# Substitutions in a minibinder against a BspA family surface protein

The target was a bacterial leucine-rich repeat surface protein of the BspA family, of which the sequence used may represent a single domain. Its site comprised a lysine-rich, partly hydrophobic helical segment near the N terminus and a set of loops bearing tyrosines and charged side chains.

Target sequence: MYKMGTKKKVGFALLAIMVFNLSSSYADSQHKYFPKTREELKAFVQDESINLGEIDTSAITDMAKLFEGSTRQDFSGIESWDTCKVKYMDNIFYSAESFNQPLDKWNTSSVKYIQEMFYGAESFNQSLDSWNVKNVLDMRDIFGSSPLQNNPPKWYKE

Starting minibinder, 92 residues: DEHRDNYSPKEKFPDTAIEIARTLDKAIEFFESLIKKVEDFFLALGIFAYIYLGGPDDIYDFLDDAEDFIVDFLESIIETLQNMTDFVESFF

The two are predicted to dock like this:
Amino acid sequence: MYKMGTKKKVGFALLAIMVFNLSSSYADSQHKYFPKTREELKAFVQDESINLGEIDTSAITDMAKLFEGSTRQDFSGIESWDTCKVKYMDNIFYSAESFNQPLDKWNTSSVKYIQEMFYGAESFNQSLDSWNVKNVLDMRDIFGSSPLQNNPPKWYKE
Amino acid sequence: DEHRDNYSPKEKFPDTAIEIARTLDKAIEFFESLIKKVEDFFLALGIFAYIYLGGPDDIYDFLDDAEDFIVDFLESIIETLQNMTDFVESFF
Repeated sequence: MYKMGTKKKVGFALLAIMVFNLSSSYADSQHKYFPKTREELKAFVQDESINLGEIDTSAITDMAKLFEGSTRQDFSGIESWDTCKVKYMDNIFYSAESFNQPLDKWNTSSVKYIQEMFYGAESFNQSLDSWNVKNVLDMRDIFGSSPLQNNPPKWYKE
Repeated sequence: DEHRDNYSPKEKFPDTAIEIARTLDKAIEFFESLIKKVEDFFLALGIFAYIYLGGPDDIYDFLDDAEDFIVDFLESIIETLQNMTDFVESFF
């Protein structure tokens, strides 16, 4: 693998600064919050004045328990979260009694853990048949006390 | 409402293994972040050398060697942690 030396890195940095100054008026208006850690993300989701769609989740690898026991009433925007790097989704909606947003567009191909993900999510009734669970190592008790308990996705095995 | 047996070794072993894997992944992320900071630090030194010293090649070469030594060491730590994670997960 070719490794770029300091001289070229400095040259590219100076060029990037020049190009950035020429284009500095452009702004991404879709996202307002850019958490880099699970803890930063959790702080944003606990602030119910923030619409979940304003959060750029593309750097997040761990979403475990993010909405555990959440009383949040408005989950709009969560459908569009970029989950391609997420490895942990265990308990993310554990006892989130009001949660019922479609998650069929979530990229689950990197996810390793989803145990108890919807346990006690009493309102959750959305199809998850599109999920790729090829890397999931633990899927225990995902749907207990939820509407999908009696009609789980085709990929679910107890 | 969660219902548990008084004793279930298989349930406890997977949970422990998952927490070990999570801890190793957090350590990996920490060292990956540290590499980024090291790279940014050496880039800043290179920019300083350009602006104030005229960008001499021997200074760039020194910075390259120093950065490579530190980054290669950190990458070896990450490789070790990744191997440990793979080992833990092989029991699933």

Binding was never measured; all structures and outcomes described here were computed. Each trial modified the incumbent, meaning the best design up to that point, and was compared with it. All substitutions were in the binder.

## 1. Ile18Met and Asp68Asn

With Ile18Met and Asp68Asn, predicted affinity rose, and the variant became the incumbent. In binder helix 2, Ile18 had rested against target Tyr113 and Asp138, whereas the more flexible methionine lay across target Tyr88, Asp90 and Tyr113. In helix 3, Asn68 gave up a salt bridge to target Lys3, while binder Asp25 gained one to target Lys112. A better fit against the tyrosines was plausible, but neither substitution was tested alone.

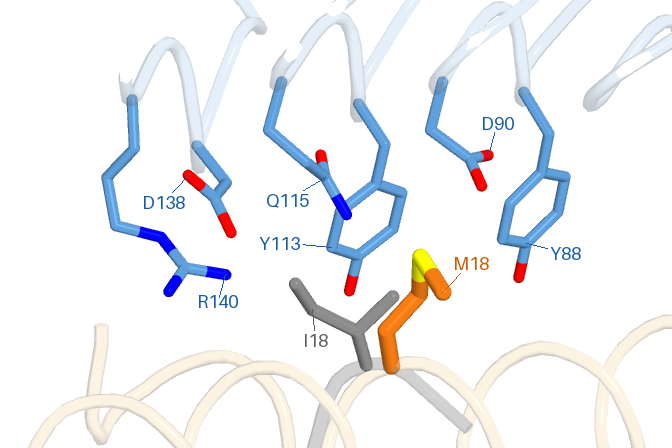
Ile18Met, with the old side chain in gray, the new in orange, and target residues including Tyr88, Asp90 and Tyr113 in blue. These views use one predicted model apiece and draw its polar contacts as dashes; some don't hold up in repeat predictions, and the text doesn't count them.

## 2. Arg4Tyr and Asp64Thr

Arg4Tyr and Asp64Thr were predicted to be tolerated, leaving the incumbent in place. Arg4, in binder helix 1, had sat near the like charge of target Lys65; the tyrosine made no lasting contact. In helix 3, Thr64 preserved hydrogen bonding to target Thr6, suggesting that a negative charge was unnecessary there.

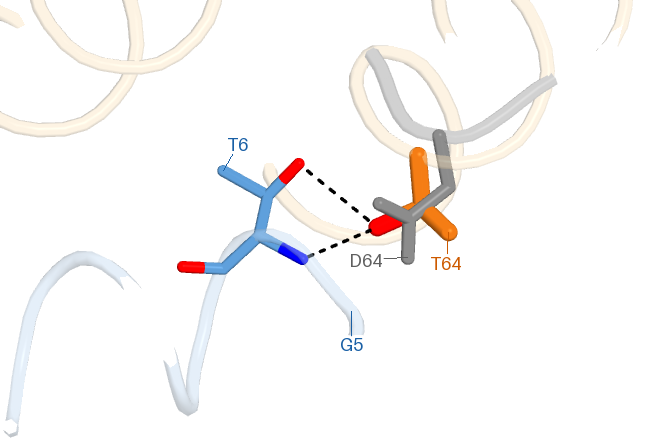
Asp64Thr beside target Gly5 and Thr6.

## 3. Arg22Trp and Phe92Leu

The variant carrying Arg22Trp and Phe92Leu underperformed severely in silico and was discarded. Arg22, in binder helix 2, had formed salt bridges with target Asp62 and Asp90, which tryptophan could not replace, although it lay against target Tyr88 and Tyr113. At the binder's C terminus, Phe92 had covered target Tyr113, Leu137 and Asp138; leucine only grazed Leu137. The binder also shifted on the target, and either substitution could have contributed.

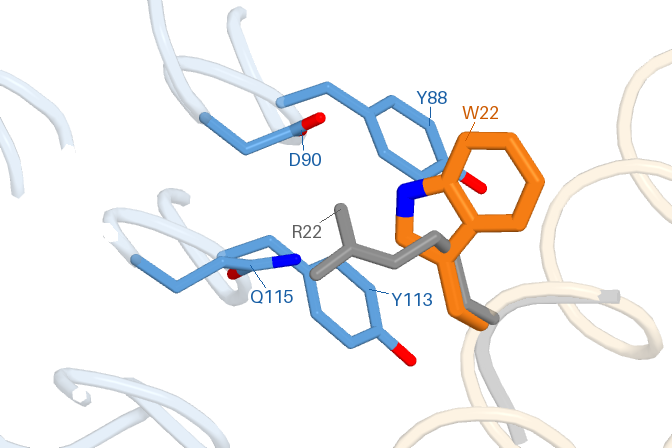
Arg22Trp near target Tyr88, Asp90 and Tyr113, with the old binder superimposed on the new pose.

## 4. Arg22Phe

Arg22Phe alone caused predicted affinity to fall sharply and was not kept. The variant could not be placed reliably on the target, so its contacts were unknown. A phenyl ring might pack against target Tyr88, as arginine had, but cannot pair with target Asp62 and Asp90, making the lost charge the likely cause.

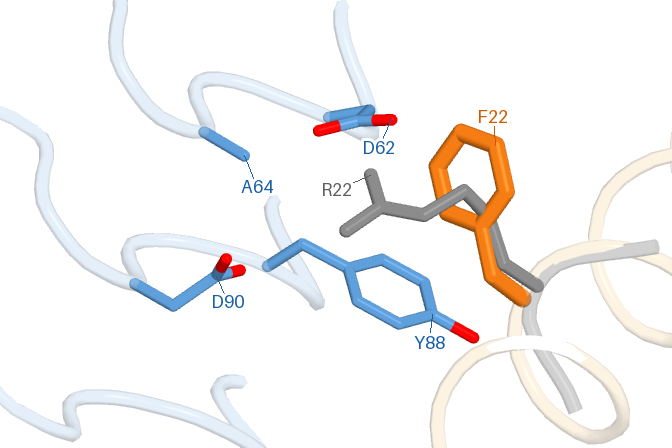
Arg22Phe superimposed on the earlier pose, near target Asp62, Tyr88 and Asp90.

## 5. Met18Asn and Phe92Asn

Together, Met18Asn and Phe92Asn were predicted to be highly damaging, and the incumbent stood. No dependable arrangement of the complex emerged. Both original side chains had leaned on target Tyr113, with Met18 also reaching target Tyr88 and Phe92 target Leu137. Short, polar asparagines probably covered this hydrophobic surface poorly, though their separate effects were unresolved.

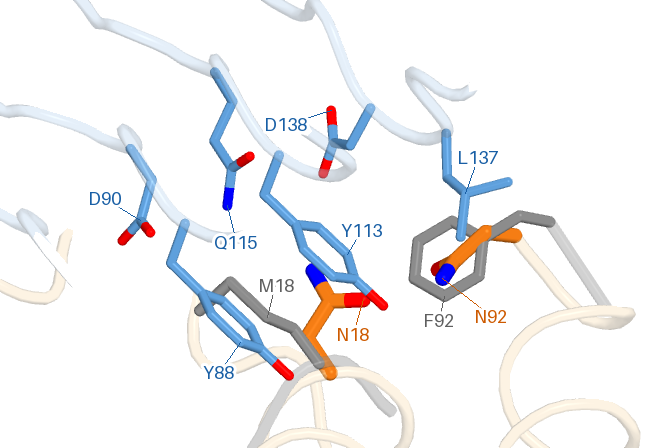
Met18Asn and Phe92Asn superimposed on the earlier pose, near target Tyr88, Tyr113 and Leu137.

## 6. Tyr7Met

Tyr7Met left predicted affinity essentially unchanged and was not adopted. From a binder loop, Tyr7 had hydrogen bonded to target Glu116 and Asp141. Methionine, lacking the hydroxyl, merely brushed target Glu116 and Arg140. Those bonds were apparently dispensable, or were offset by new packing between binder His3 and target Tyr94.

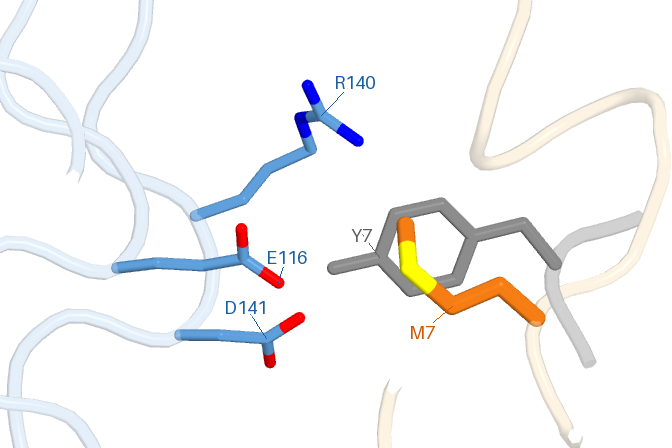
Tyr7Met beside target Glu116, Arg140 and Asp141.

## 7. Tyr7Met and Arg22Leu

Combining Tyr7Met with Arg22Leu gave a design expected to be a much weaker binder, which was set aside. Its position on the target was too uncertain to assign contacts. Because Tyr7Met alone had been tolerated, the result pointed to Arg22Leu, another uncharged replacement unable to pair with target Asp62 and Asp90.

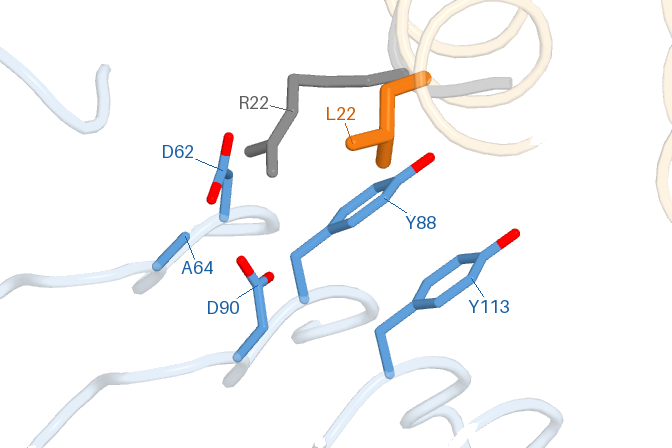
Arg22Leu superimposed on the earlier pose, near target Asp62, Tyr88 and Asp90.

## 8. Tyr7Leu and Tyr60Trp

The Tyr7Leu and Tyr60Trp variant roughly matched the incumbent in silico and did not replace it. Leucine lost the hydrogen bonds to target Glu116 and Asp141. In binder helix 3, tryptophan retained the tyrosine's contacts with target Thr6 and Lys7 and extended to Val10, but binder Asp64 ceased to pack against target Thr6.

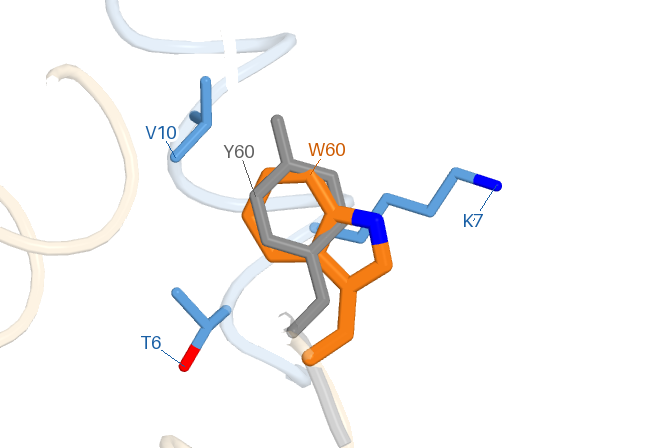
Tyr60Trp beside target Thr6, Lys7 and Val10.

## 9. Tyr60Ile

Tyr60Ile was predicted to be tolerated, and the incumbent was retained. Isoleucine kept contact with target Thr6 but not Lys7, and binder Tyr50 lost its packing against target Leu14. An aromatic ring therefore seemed unnecessary at position 60.

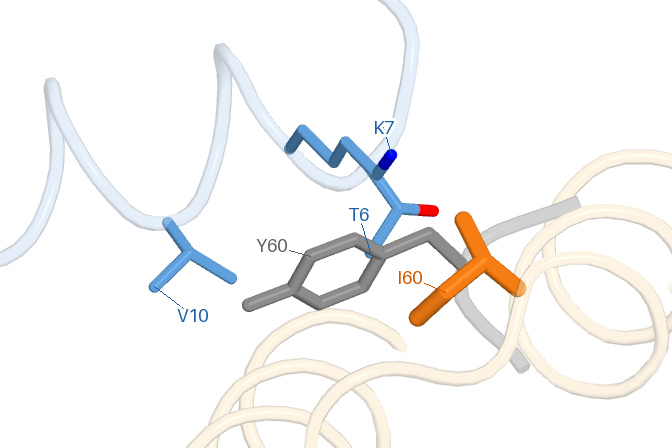
Tyr60Ile beside target Thr6, Lys7 and Val10.

## 10. Asp15Asn and Thr85Val

A design with Asp15Asn and Thr85Val outperformed the incumbent in silico and succeeded it. In binder helix 2, Asp15 had formed a salt bridge with target Arg140 while lying close to target Asp138. Asparagine hydrogen bonded to the arginine and presumably relieved repulsion from the aspartate. Position 85, in helix 3, made only glancing contact with target Lys112 before and after, and binder His3 gained packing against target Tyr94. The gain belonged to the pair.

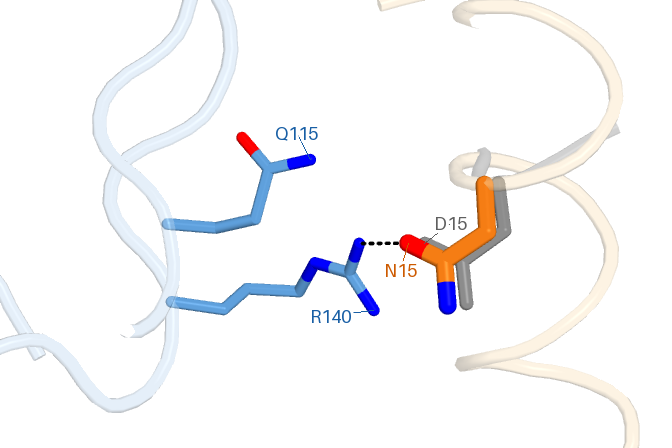
Asp15Asn beside target Gln115 and Arg140.

## 11. Glu11Asp and Asn15Asp

Predicted affinity held level with Glu11Asp and Asn15Asp, so neither was carried forward. Binder Asp15 again paired with target Arg140 near the like-charged Asp138. Earlier in helix 2, Glu11 had made a backbone hydrogen bond with target Arg140 and approached target Asp141; the shorter aspartate instead formed a salt bridge with the arginine. That may have compensated for the restored charge, or position 15 may have mattered little in trial 10.

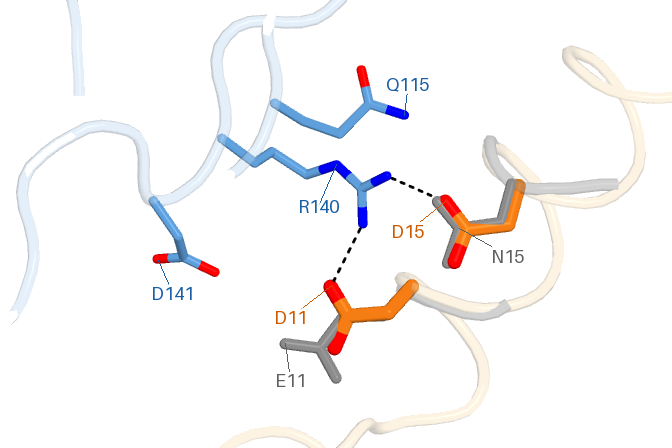
Asn15Asp and Glu11Asp beside target Gln115, Arg140 and Asp141.

## 12. Glu11Ala and Asp25Val

With Glu11Ala and Asp25Val, predicted affinity fell steeply, and both were dropped. Ala11 lost contact with target Arg140. Asp25, in binder helix 2, had hydrogen bonded to target Tyr88 and formed a salt bridge with target Lys112, whereas valine only skimmed target Lys87 and Tyr88. Binder Asp1 and His3 also disengaged from target Tyr94. Losing the polar contacts of Asp25 was a plausible cause, but was not isolated.

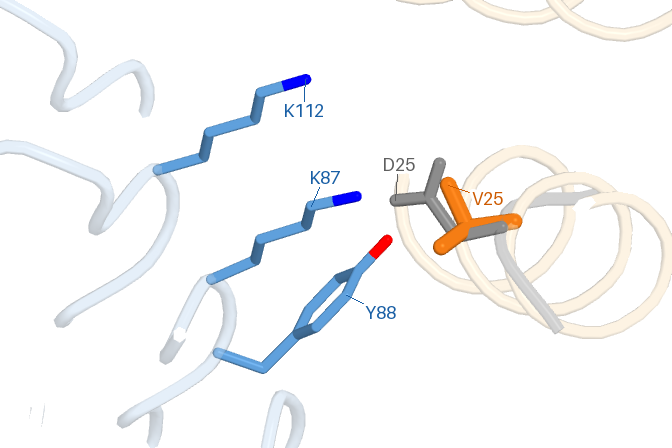
Asp25Val beside target Lys87, Tyr88 and Lys112.

## 13. Asp1Asn and Tyr60Gln

Asp1Asn and Tyr60Gln were predicted to be neutral, and the incumbent remained. At the binder's N terminus, asparagine reduced hydrogen bonding and packing with target Tyr94 to a marginal contact. Gln60 lay along target Thr6 and Lys7 as tyrosine had, further indicating a permissive position.

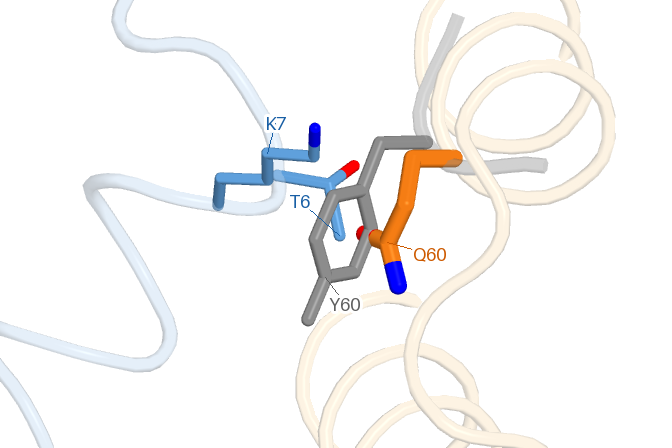
Tyr60Gln beside target Thr6 and Lys7.

## 14. Pro14Leu

Pro14Leu was predicted to be advantageous and entered the incumbent. Both side chains rested against target Arg140 from binder helix 2. Binder Glu89 gained packing with target Tyr113, while binder Glu11 lost its backbone hydrogen bond with target Arg140. These contacts did not clearly explain the gain; leucine may have steadied the helix by supplying the backbone amide hydrogen that proline lacks.

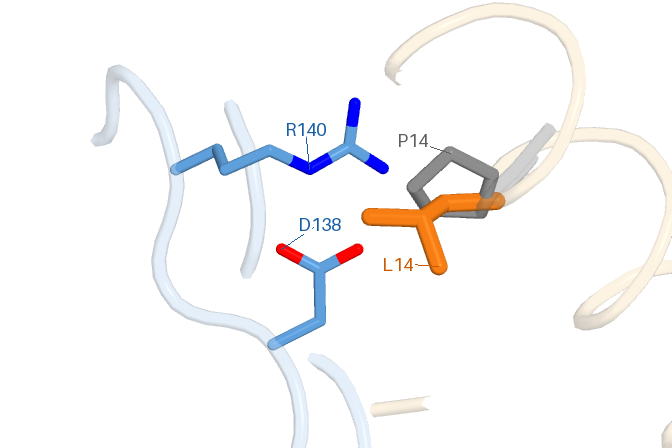
Pro14Leu beside target Asp138 and Arg140.

## 15. Asp25Gly and Phe92Ile

Asp25Gly with Phe92Ile was expected to yield a weaker binder and was not retained. Glycine removed the contacts with target Tyr88 and Lys112, and binder Met18, Ala21 and Arg22 also lost interactions with that tyrosine. Ile92 still met target Tyr113 and Leu137, but not Asp138. The losses around target Tyr88 implicated glycine, which can loosen helices, without excluding a cost from isoleucine.

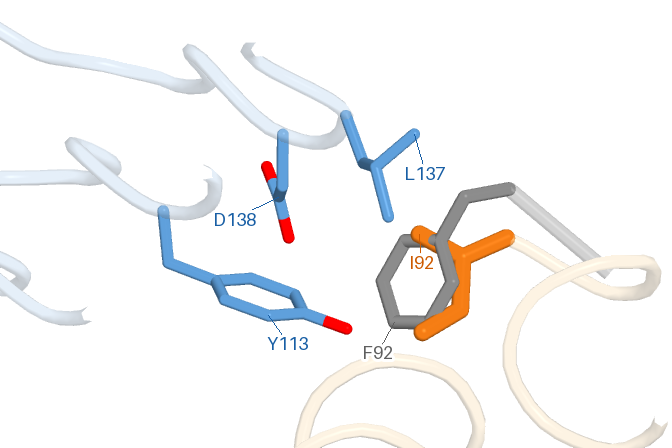
Phe92Ile beside target Tyr113, Leu137 and Asp138.

## 16. Glu2Pro and Lys26Asn

The Glu2Pro and Lys26Asn variant underperformed in silico, leaving the incumbent unchanged. Glu2 had made no persistent contact, and proline scarcely reached target Tyr94. In helix 2, Asn26 lost a faint contact with target Asp62. Binder Asp1 released target Tyr94, and binder His3 exchanged its hydrogen bond to target Glu116 for contacts with target Lys65 and Glu68. Proline may have rearranged helix 1, although removing a positive charge near target Asp62 could also have mattered.

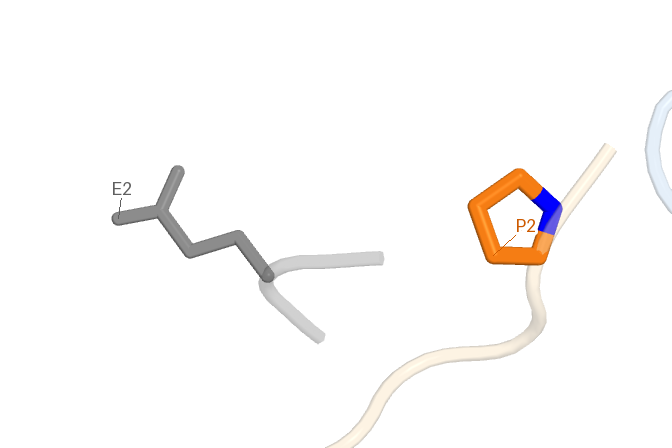
Glu2Pro, with the old binder superimposed on the new pose and no target residue near enough to draw.

## 17. Leu14Tyr and Leu63Gly

Leu14Tyr and Leu63Gly made little difference to predicted affinity and were not adopted. Tyrosine traded the leucine's packing against target Arg140 for light contact with that residue and Asp138. In helix 3, Gly63 lost a marginal contact with target Thr6. The result fitted the idea that removing proline from binder position 14 mattered more than specific packing.

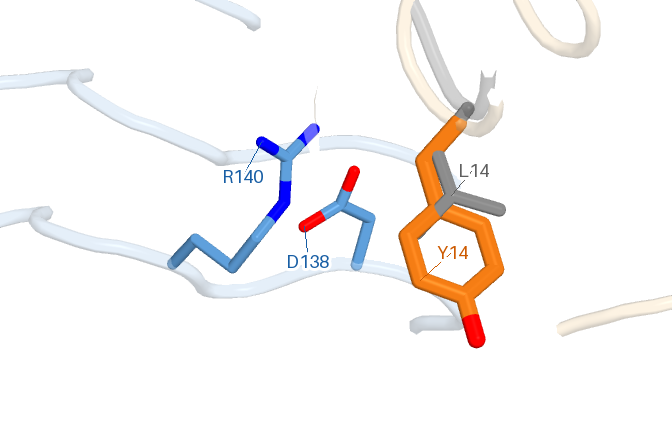
Leu14Tyr beside target Asp138 and Arg140.

## 18. His3Lys and Asp64Leu

His3Lys and Asp64Leu were predicted to be tolerated but did not displace the incumbent. In binder helix 1, lysine gave up packing with target Tyr94 and a hydrogen bond to Glu116, stayed against target Tyr119, and formed a possibly compensating salt bridge with target Asp141. Leu64 kept contact with target Gly5 and a backbone hydrogen bond with Thr6, but lacked the aspartate's side-chain hydrogen bonds.

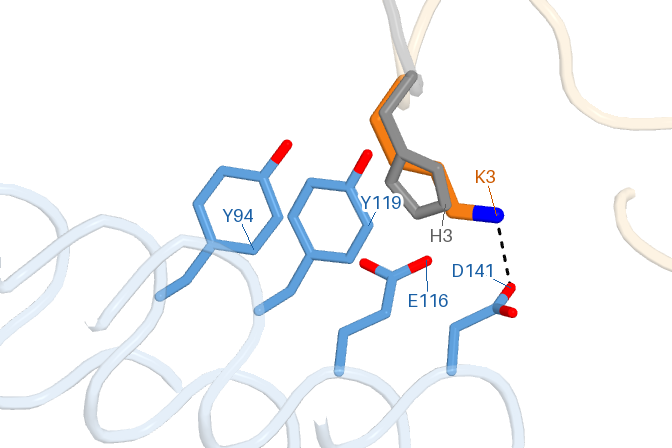
His3Lys beside target Tyr94, Glu116, Tyr119 and Asp141.

## Final design and target preferences

The best design was the incumbent from trial 14, carrying Pro14Leu, Asp15Asn, Ile18Met, Asp68Asn and Thr85Val. It was expected to be a much stronger binder than the starting design, and its interface was modelled with confidence.

Final sequence: DEHRDNYSPKEKFLNTAMEIARTLDKAIEFFESLIKKVEDFFLALGIFAYIYLGGPDDIYDFLDDAENFIVDFLESIIETLQNMVDFVESFF

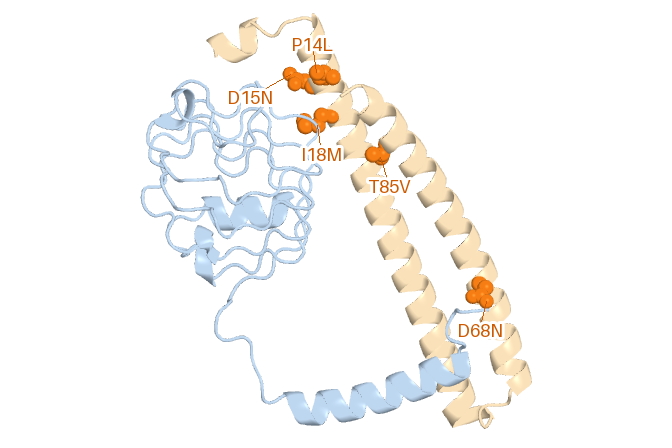
The final complex, with the target in pale blue, the binder in pale orange, and side chains that differ from the start as orange spheres.

The predictions most clearly favored arginine at binder position 22, paired with target Asp62 and Asp90; every aromatic or aliphatic replacement tried came with a large predicted loss. Paired substitutions also supported aspartate at 25, linking target Tyr88 and Lys112, and sizeable hydrophobic side chains, methionine at 18 and phenylalanine at 92, over target Tyr88, Tyr113 and Leu137. Near target Arg140, they favored a helix-compatible residue at 14 and, less certainly, a neutral hydrogen-bonding residue at 15.

Along the target's N-terminal segment, binder Leu43, Ile47 and Tyr50 supplied hydrophobic packing, while binder Asp57, Glu67 and Asp72 paired with lysines, although none was varied. Binder positions 7, 60 and 64 accepted varied chemistry.

Overall, the predictions favored keeping the charge pairs and hydrophobic cover around target Tyr88 and Tyr113. They argued against hydrophobic residues at 22, proline at 14 and, on the evidence of paired changes, valine or glycine at 25, small polar residues at 18 and 92, and possibly proline at 2.